# A Nanobody Against a Bacterial Polyvalent Protein-Associated Domain

The target is a bacterial protein described as a large polyvalent protein-associated domain-containing protein, and the sequence here may be just one domain of it. Its binding site is a mostly helical surface bordered by loops.

Target sequence: MGIEEILQRDSKYKYMLLGRMQSDCEYYLGFGNRNQSRLWAGNEEKQIEYMKQLYNSFDEDEKPQWLSMSQILDYARQMIPSAE

Starting nanobody (VHH): QLQLQESGPGLVKPSETLSLTCTVSGGSGSFFLYYLGWIRQPPGKGLEWIGHIFYGGFTYYNPSLENRVTISVDTSKNQFSLKLSSVTAADTAVYYCARGRFGISFKDFFEGAYRGQGTLVTVSS

The predicted pose of the binder on its target:
Amino acid sequence: MGIEEILQRDSKYKYMLLGRMQSDCEYYLGFGNRNQSRLWAGNEEKQIEYMKQLYNSFDEDEKPQWLSMSQILDYARQMIPSAE
Amino acid sequence: QLQLQESGPGLVKPSETLSLTCTVSGGSGSFFLYYLGWIRQPPGKGLEWIGHIFYGGFTYYNPSLENRVTISVDTSKNQFSLKLSSVTAADTAVYYCARGRFGISFKDFFEGAYRGQGTLVTVSS
């Protein structure tokens, strides 16, 4: 299932997938020892890109209260070696 | 009041399967956006994360136990379970079930979660 199809799903599904993707990041940075095979999106860059798209797909009053864009960017900083 | 109660045999023979059930009571109904899981404390050691599952069936397991562990949920009974196969004396520990909310304390997988009183399981001949 591609990201475009996911973004068309109901809010309950999107909240659960975003929560699963956050759990993937926490596992990756901890017990998962940076193993990208456990990331839902398959690699670090796609994982972060899809999490941003899911987060932004919610209207402002429907944004998840348990995850912020700043947290997603913090995962990106920790997961993706940055040149810039 | 949210309450978690572990139940299951306190003594398991080597090579058999350890099977525990956690009954959740007093909390709000749905497990939506909660992690449900298990941790253990072997004698004289610190807490060890076993794994967790959330509504929808996705599971995460400690890599050291991954090939021997299964966590499942029965929402109709407000229960979730642990099965750990092929046990040895090294699996002797106090086992705790736990429930954690998204976004509160996920970093350490259940160190910040609400957990039960624990149940000692001894693996012995």
């Amino acid at each position: 299932m591609g990201i475009e199809e996911i973004l068309q799903r109901d809010s309950k599904y999107k909240y659960m997938l975003l929560g699963r993707m956050q759990s993937d990041c926490e596992y990756y940075l901890g017990f998962g020892n940076r193993n990208q095979s456990r990331l839902w999106a398959g690699n670090e860059e796609k994982q972060i890109e899809y999490m941003k798209q899911l987060y932004n797909s919610f209207d402002e009053d429907e944004k998840p209260q348990w995850l912020s864009m700043s947290q997603i960017l913090d995962y990106a900083r920790q997961m993706i070696p940055s040149a810039e | 009041q949210l309450q978690l109660q572990e139940s299951g045999p306190g003594l398991v023979k080597p090579s058999e399967t350890l099977s525990l059930t956690c009954t959740v009571s007093g909390g709000s109904g749905s497990f939506f956006l909660y992690y449900l899981g298990w941790i253990r404390q072997p004698p004289g050691k610190g807490l060890e994360w076993i794994g967790h599952i959330f509504y929808g069936g996705f599971t995460y397991y400690n890599p050291s136990l991954e090939n021997r562990v299964t966590i499942s949920v029965d929402t109709s009974k407000n229960q979730f379970s642990l099965k750990l196969s092929s046990v040895t004396a090294a699996d002797t520990a106090v086992y705790y079930c736990a429930r954690g909310r998204f976004g509160i304390s996920f970093k350490d997988f259940f160190e910040g979660a609400y957990r039960g009183q624990g149940t000692l399981v001894t693996v012995s001949s």

At the outset, the binder's Phe32, Phe54 and Tyr55 gather around target Met16, while its Phe102 covers target Gly19 and Trp66. Binder Tyr60 hydrogen-bonds to target Arg20 and Asp24, and the binder's framework Trp49 rests on target Tyr27 and Phe31.

All structures and binding outcomes here are computational predictions, and none has been measured. Each candidate is built from and compared with the baseline, the best design up to that point.

## 1. Phe102His + Phe106Arg

With Phe102His + Phe106Arg in CDR3, the candidate scores below the starting design. The phenylalanines lie against the target, Phe102 on Gly19 and Trp66 and Phe106 on Ser23 and Glu26. Polar replacements may cover these surfaces poorly, but the candidate cannot be placed reliably enough to tell.

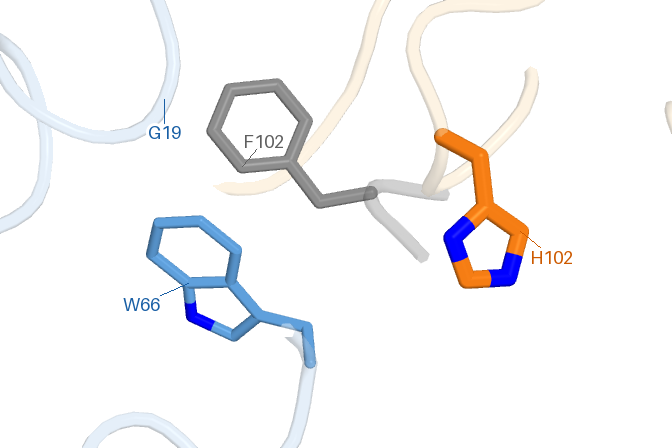
Phe102His, overlaid on the earlier pose near target Gly19 and Trp66, with the old side chain gray, the new one orange and target residues blue. Here and below, any dashes link polar atoms that lie close in one sampled model; the text goes by what most predictions agree on, which may be fewer bonds.

## 2. Gly56Phe + Phe110Thr

Gly56Phe + Phe110Thr is predicted to diminish binding. In the baseline, Gly56 of CDR2 only grazes target Met16, and Phe110 of CDR3 makes no lasting contact. The new binding mode is uncertain, so the contacts leave the loss unexplained.

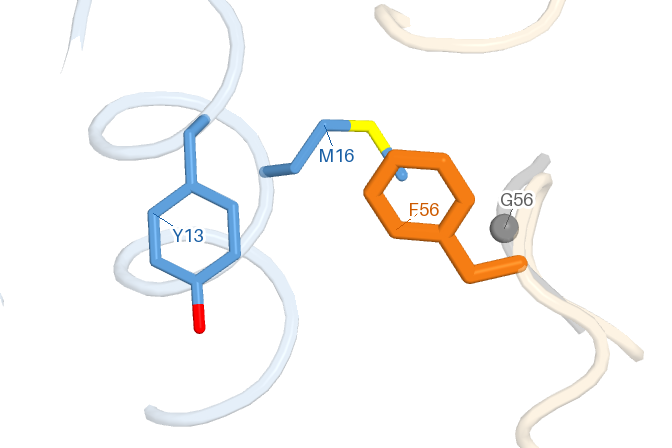
Gly56Phe beside target Tyr13 and Met16.

## 3. Phe54Ile

The CDR2 swap Phe54Ile is predicted to boost binding and enters the baseline. Phenylalanine touches target Met16 and Arg20, whereas isoleucine keeps only Arg20. Elsewhere, binder Tyr60 gains target Arg38, while binder Tyr35 loses its hydrogen bond to the target's Gly19 backbone and its packing on Ser23. The smaller, branched side chain may let the surfaces settle together differently.

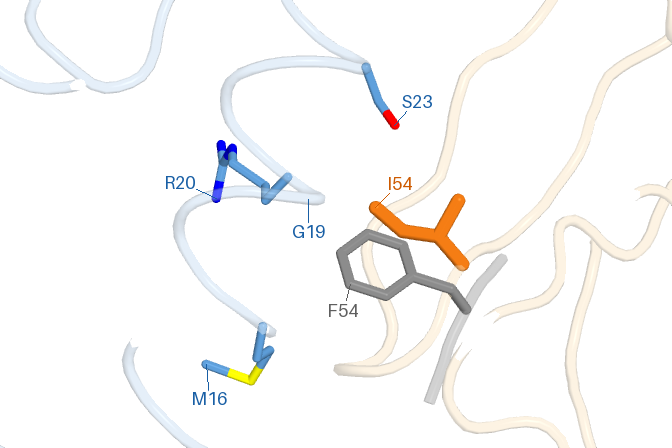
Phe54Ile among target Met16, Gly19, Arg20 and Ser23.

## 4. Tyr35Gln + Ser105Pro

Tyr35Gln + Ser105Pro scores above the baseline, and both swaps carry forward. In CDR1, Tyr35 hydrogen-bonds to target Ser23, which glutamine hardly reaches. Position 105 in CDR3 skims target Glu26 before and after, and binder Phe32 loses target Tyr15. These contacts do not explain the gain, though proline might stiffen the loop.

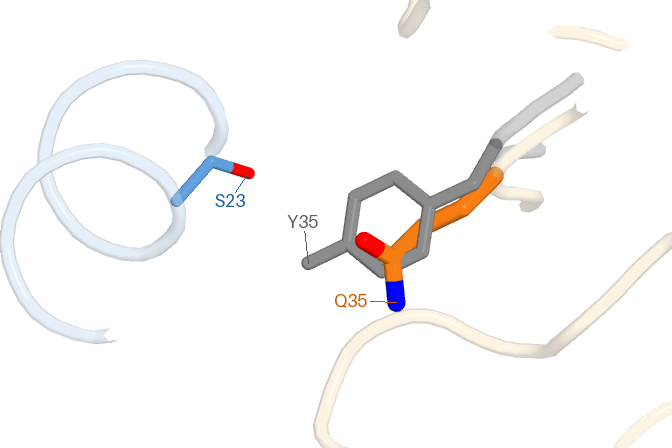
Tyr35Gln next to target Ser23.

## 5. Phe102Met + Lys107Ser

Carrying Phe102Met + Lys107Ser in CDR3, the nanobody is predicted to bind more tightly and becomes the baseline. Phe102 by now rests only on target Trp66, but methionine reaches Gly19 too, and binder Phe32 picks up target Tyr15 and Trp66. A flexible, nonpolar chain plausibly suits the hollow that glycine leaves on a helix. Position 107 has no steady contact either way, although its contribution cannot be separated.

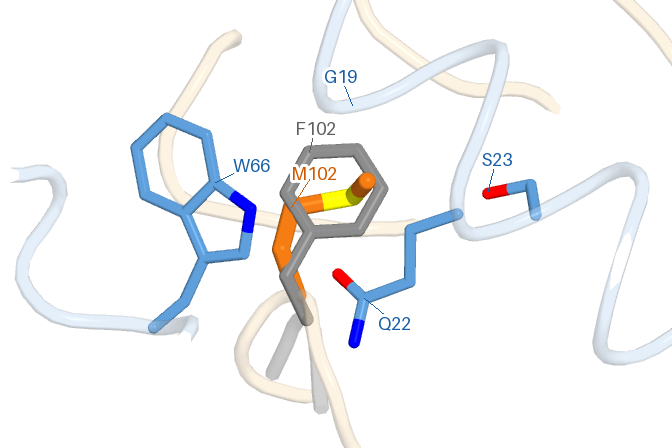
Phe102Met with target Gly19, Gln22, Ser23 and Trp66.

## 6. Phe32Trp + Tyr60Ile

Phe32Trp + Tyr60Ile scores far below the baseline, and no dependable complex emerges. Tyr60 in CDR2 hydrogen-bonds to the target's Asp24 and Arg20 backbone while lying against Ser23, Asp24, Tyr27 and Arg38. Isoleucine offers neither its ring nor its hydroxyl. Tryptophan at CDR1 position 32 might also crowd target Tyr15 and Trp66, so either swap could be responsible.

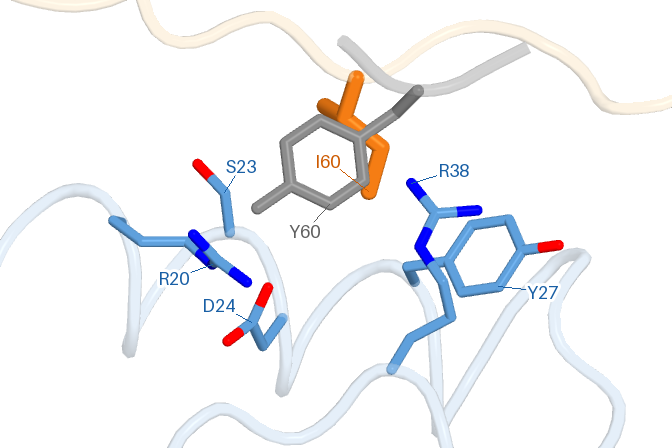
Tyr60Ile facing target Arg20, Ser23, Asp24, Tyr27 and Arg38.

## 7. Phe32Leu + Leu33Asn

The adjacent CDR1 swaps Phe32Leu + Leu33Asn are predicted to boost binding, and both are kept. Position 32 holds on to target Tyr15 and exchanges Trp66 for Lys12. Asn33 retains its predecessor's packing against target Trp66 and adds a hydrogen bond to it. The pair may divide the work well, with leucine supplying nonpolar contact and asparagine a directional bond, but neither is tested alone.

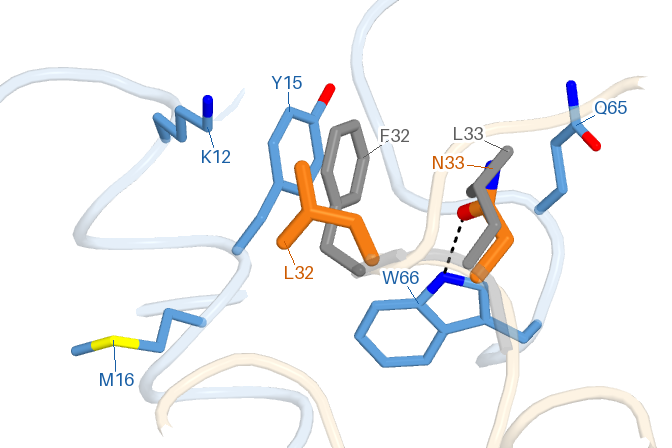
Phe32Leu + Leu33Asn near target Lys12, Tyr15, Met16, Gln65 and Trp66.

## 8. Tyr55Lys

With Tyr55Lys in CDR2, the candidate is predicted to bind far more weakly. Tyrosine lies across target Lys12 and Met16, whereas lysine merely brushes Met16. Binder Leu32 also loses target Tyr15, and binder Asn33 its hydrogen bond to target Trp66. Losing the ring probably removes support for this edge of the interface, and a positive charge near target Lys12 may add repulsion.

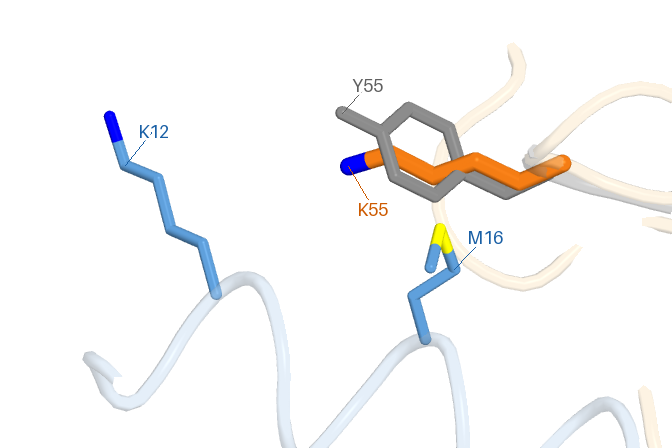
Tyr55Lys beside target Lys12 and Met16.

## 9. Tyr55Phe + Ile104Leu

Tyr55Phe + Ile104Leu scores below the baseline. Phenylalanine preserves the packing on target Lys12 and Met16, and position 104 in CDR3 has no persistent partner in either form. The chemical differences are a missing hydroxyl and a shifted methyl branch, and the contacts do not show which matters.

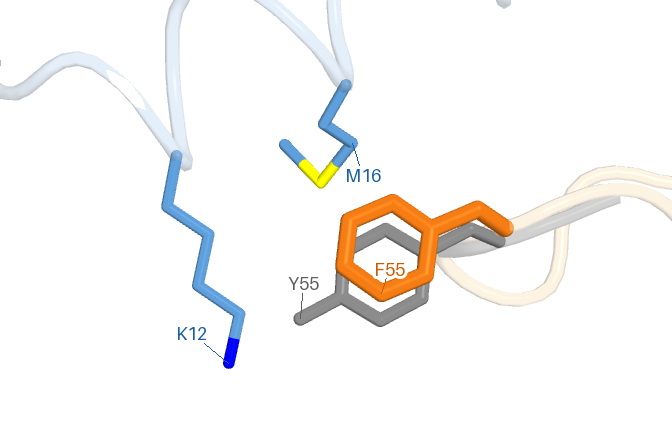
Tyr55Phe with target Lys12 and Met16.

## 10. Tyr55Phe + Gly57Arg

In CDR2, Tyr55Phe + Gly57Arg is predicted to diminish binding sharply. The ring at position 55 keeps target Met16 but moves from Lys12 to Gly19. Arg57 also reaches target Met16, and binder Phe106 gains target Ser23. Meanwhile, binder Leu32 leaves target Tyr15, and binder Asn33 loses both its bond and its packing with target Trp66. The added contacts apparently cannot make up for the disruption in CDR1.

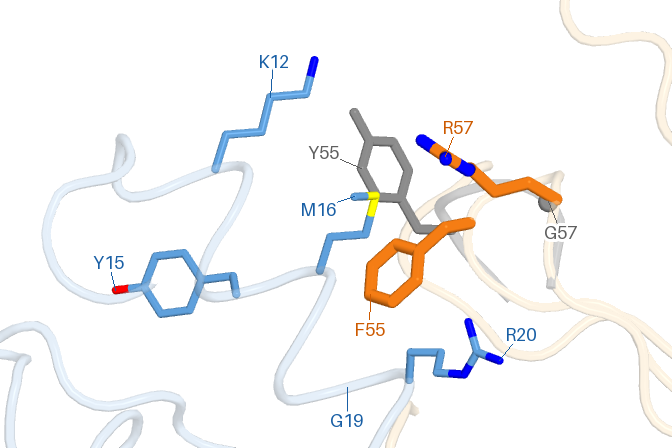
Tyr55Phe + Gly57Arg among target Lys12, Tyr15, Met16, Gly19 and Arg20.

## 11. Phe58Trp + Tyr60Asp

The CDR2 pair Phe58Trp + Tyr60Asp scores far below the baseline, with no trustworthy placement on the target. Phe58 sits against target Met16 and Arg20, where tryptophan may be too large. Aspartate is too short to reproduce the contacts of Tyr60 and could be repelled by target Asp24.

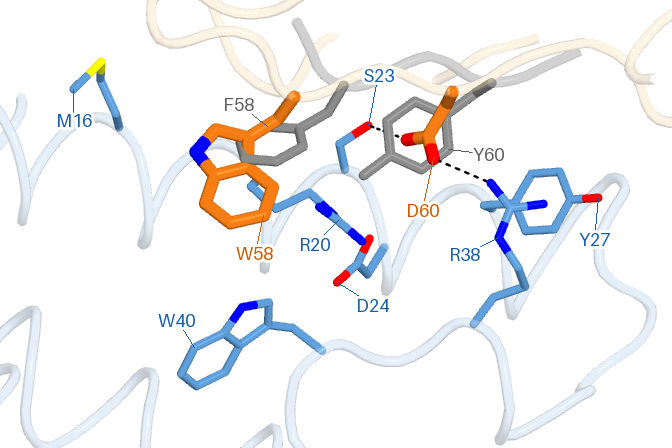
Phe58Trp + Tyr60Asp with target Met16, Arg20, Asp24, Tyr27, Arg38 and their neighbors.

## 12. Tyr61Met + Phe106Ile

Tyr61Met + Phe106Ile scores about level with the baseline and is not carried forward. In CDR2, Tyr61 scarcely meets target Tyr27, while Met61 hydrogen-bonds to it through the backbone. In CDR3, Ile106 keeps target Tyr27 and Phe31 but gives up Glu26. Binder Asn62 also gains target Phe31. These changes may offset one another, or each may matter little.

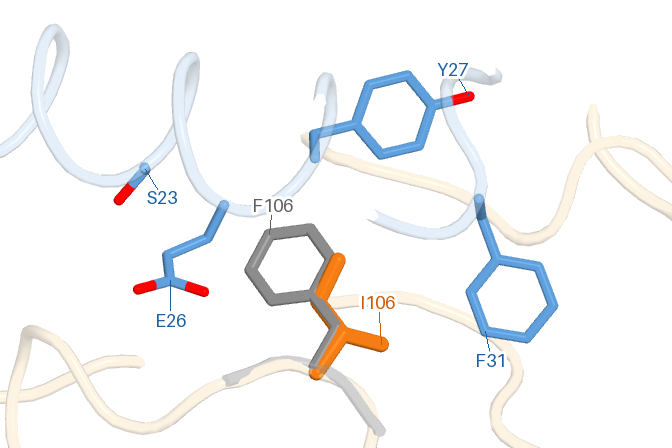
Phe106Ile near target Ser23, Glu26, Tyr27 and Phe31.

## 13. Ile104Leu

On its own, Ile104Leu leaves predicted binding essentially unchanged, and the baseline stands. Neither isomer makes steady contact with the target. This points to Tyr55Phe as the likely cause of the loss in candidate 9, suggesting that the tyrosine hydroxyl matters even when the ring keeps its partners.

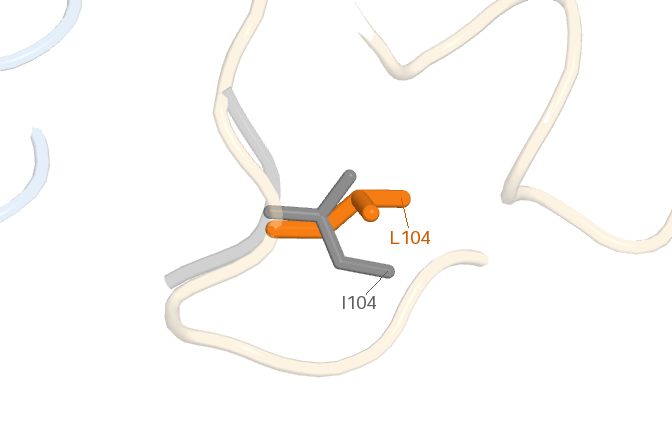
Ile104Leu, with no target residue close enough to draw.

## 14. Ile54Leu

The Ile54Leu candidate is predicted to bind more weakly. Both side chains lean on target Arg20. Binder Tyr55 gains a hydrogen bond to target Lys12 and binder Asn62 reaches target Phe31, but binder Leu32 loses target Tyr15. Since isoleucine fares better than both leucine and phenylalanine here, branching close to the backbone may help seat CDR2.

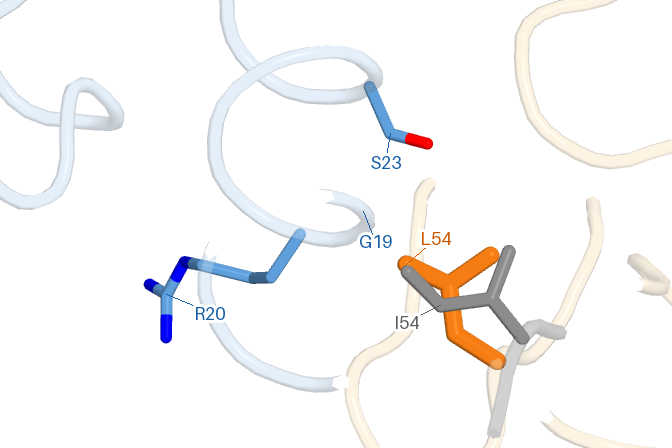
Ile54Leu beside target Gly19, Arg20 and Ser23.

## 15. Ile54Asn + Gly103Arg

Ile54Asn + Gly103Arg is predicted to diminish binding greatly, and the new contacts cannot be read with confidence. Asparagine puts a polar amide where isoleucine meets target Arg20. Gly103 in CDR3 lightly touches target Gln22, Glu26 and Trp66, where arginine may lack room. Either could account for the drop.

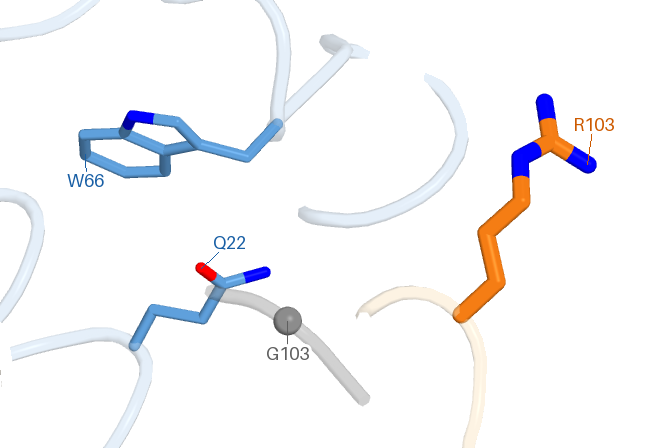
Gly103Arg, overlaid on the earlier pose near target Gln22 and Trp66.

## 16. Tyr60Met + Arg101Lys

With Tyr60Met + Arg101Lys, the candidate scores far below the baseline and has no well-defined pose. Methionine cannot replace the hydrogen bonding of the tyrosine hydroxyl. Arg101 in CDR3 bonds to the backbone and side chain of target Gln65, an arrangement that lysine may not sustain despite its matching charge.

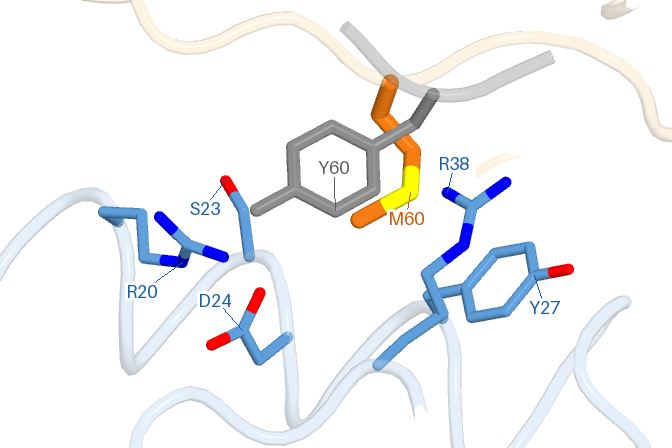
Tyr60Met facing target Arg20, Ser23, Asp24, Tyr27 and Arg38.

## 17. Tyr60Asp + Arg101Tyr

A nanobody bearing Tyr60Asp + Arg101Tyr is predicted to bind far more weakly, and its placement is unresolved. Aspartate again removes the ring and may bring negative charge toward target Asp24. Tyrosine at position 101 lacks arginine's forked hydrogen-bond donor, which probably suits target Gln65. The effects cannot be separated.

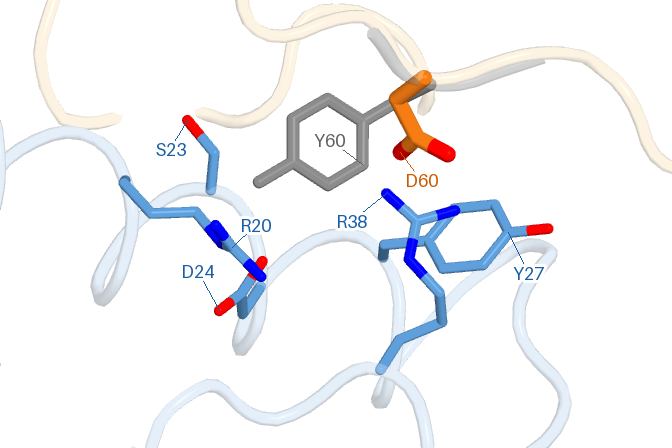
Tyr60Asp, overlaid on the earlier pose among target Arg20, Ser23, Asp24, Tyr27 and Arg38.

## The resulting design

Candidate 7 is the best overall, combining Phe32Leu + Leu33Asn + Tyr35Gln + Phe54Ile + Phe102Met + Ser105Pro + Lys107Ser. It is predicted to bind far more tightly than the starting nanobody, and its interface is modelled with confidence.

Final sequence: QLQLQESGPGLVKPSETLSLTCTVSGGSGSFLNYQLGWIRQPPGKGLEWIGHIIYGGFTYYNPSLENRVTISVDTSKNQFSLKLSSVTAADTAVYYCARGRMGIPFSDFFEGAYRGQGTLVTVSS

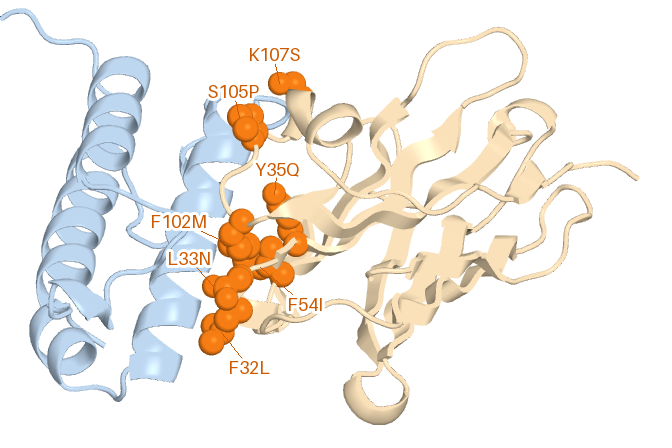
The final complex, with the target pale blue, the binder pale orange and side chains that differ from the start as orange spheres.

## What this target wants from a binder

The predictions favor tyrosine at binder position 60, where it packs against target Ser23, Tyr27 and Arg38 and hydrogen-bonds to Asp24 and the Arg20 backbone. Every candidate lacking it scores far lower, although each carries a second swap.

Along target Lys12, Met16 and Arg20, they favor a binder with a β-branched isoleucine at 54 and tyrosine at 55, alongside its retained Phe58. Around target Tyr15, Gly19 and Trp66, they favor the binder's flexible, nonpolar Leu32 and Met102 and its hydrogen-bonding Asn33, all introduced in paired swaps. Binder Arg101 holds target Gln65, while binder Trp49, Pro63 and Phe106 cover the aromatic patch of target Tyr27 and Phe31. Isoleucine appears tolerable at 106, at least together with Tyr61Met.

The predictions argue against lysine or, probably, phenylalanine at binder position 55, and against leucine or phenylalanine at 54. Paired swaps also caution against replacing Tyr60 or Arg101, making positions 102 and 106 polar, or putting bulky residues in place of Gly56, Gly57 or Gly103. New contacts alone are a poor guide, since several candidates gain them, loosen CDR1 and score below the baseline.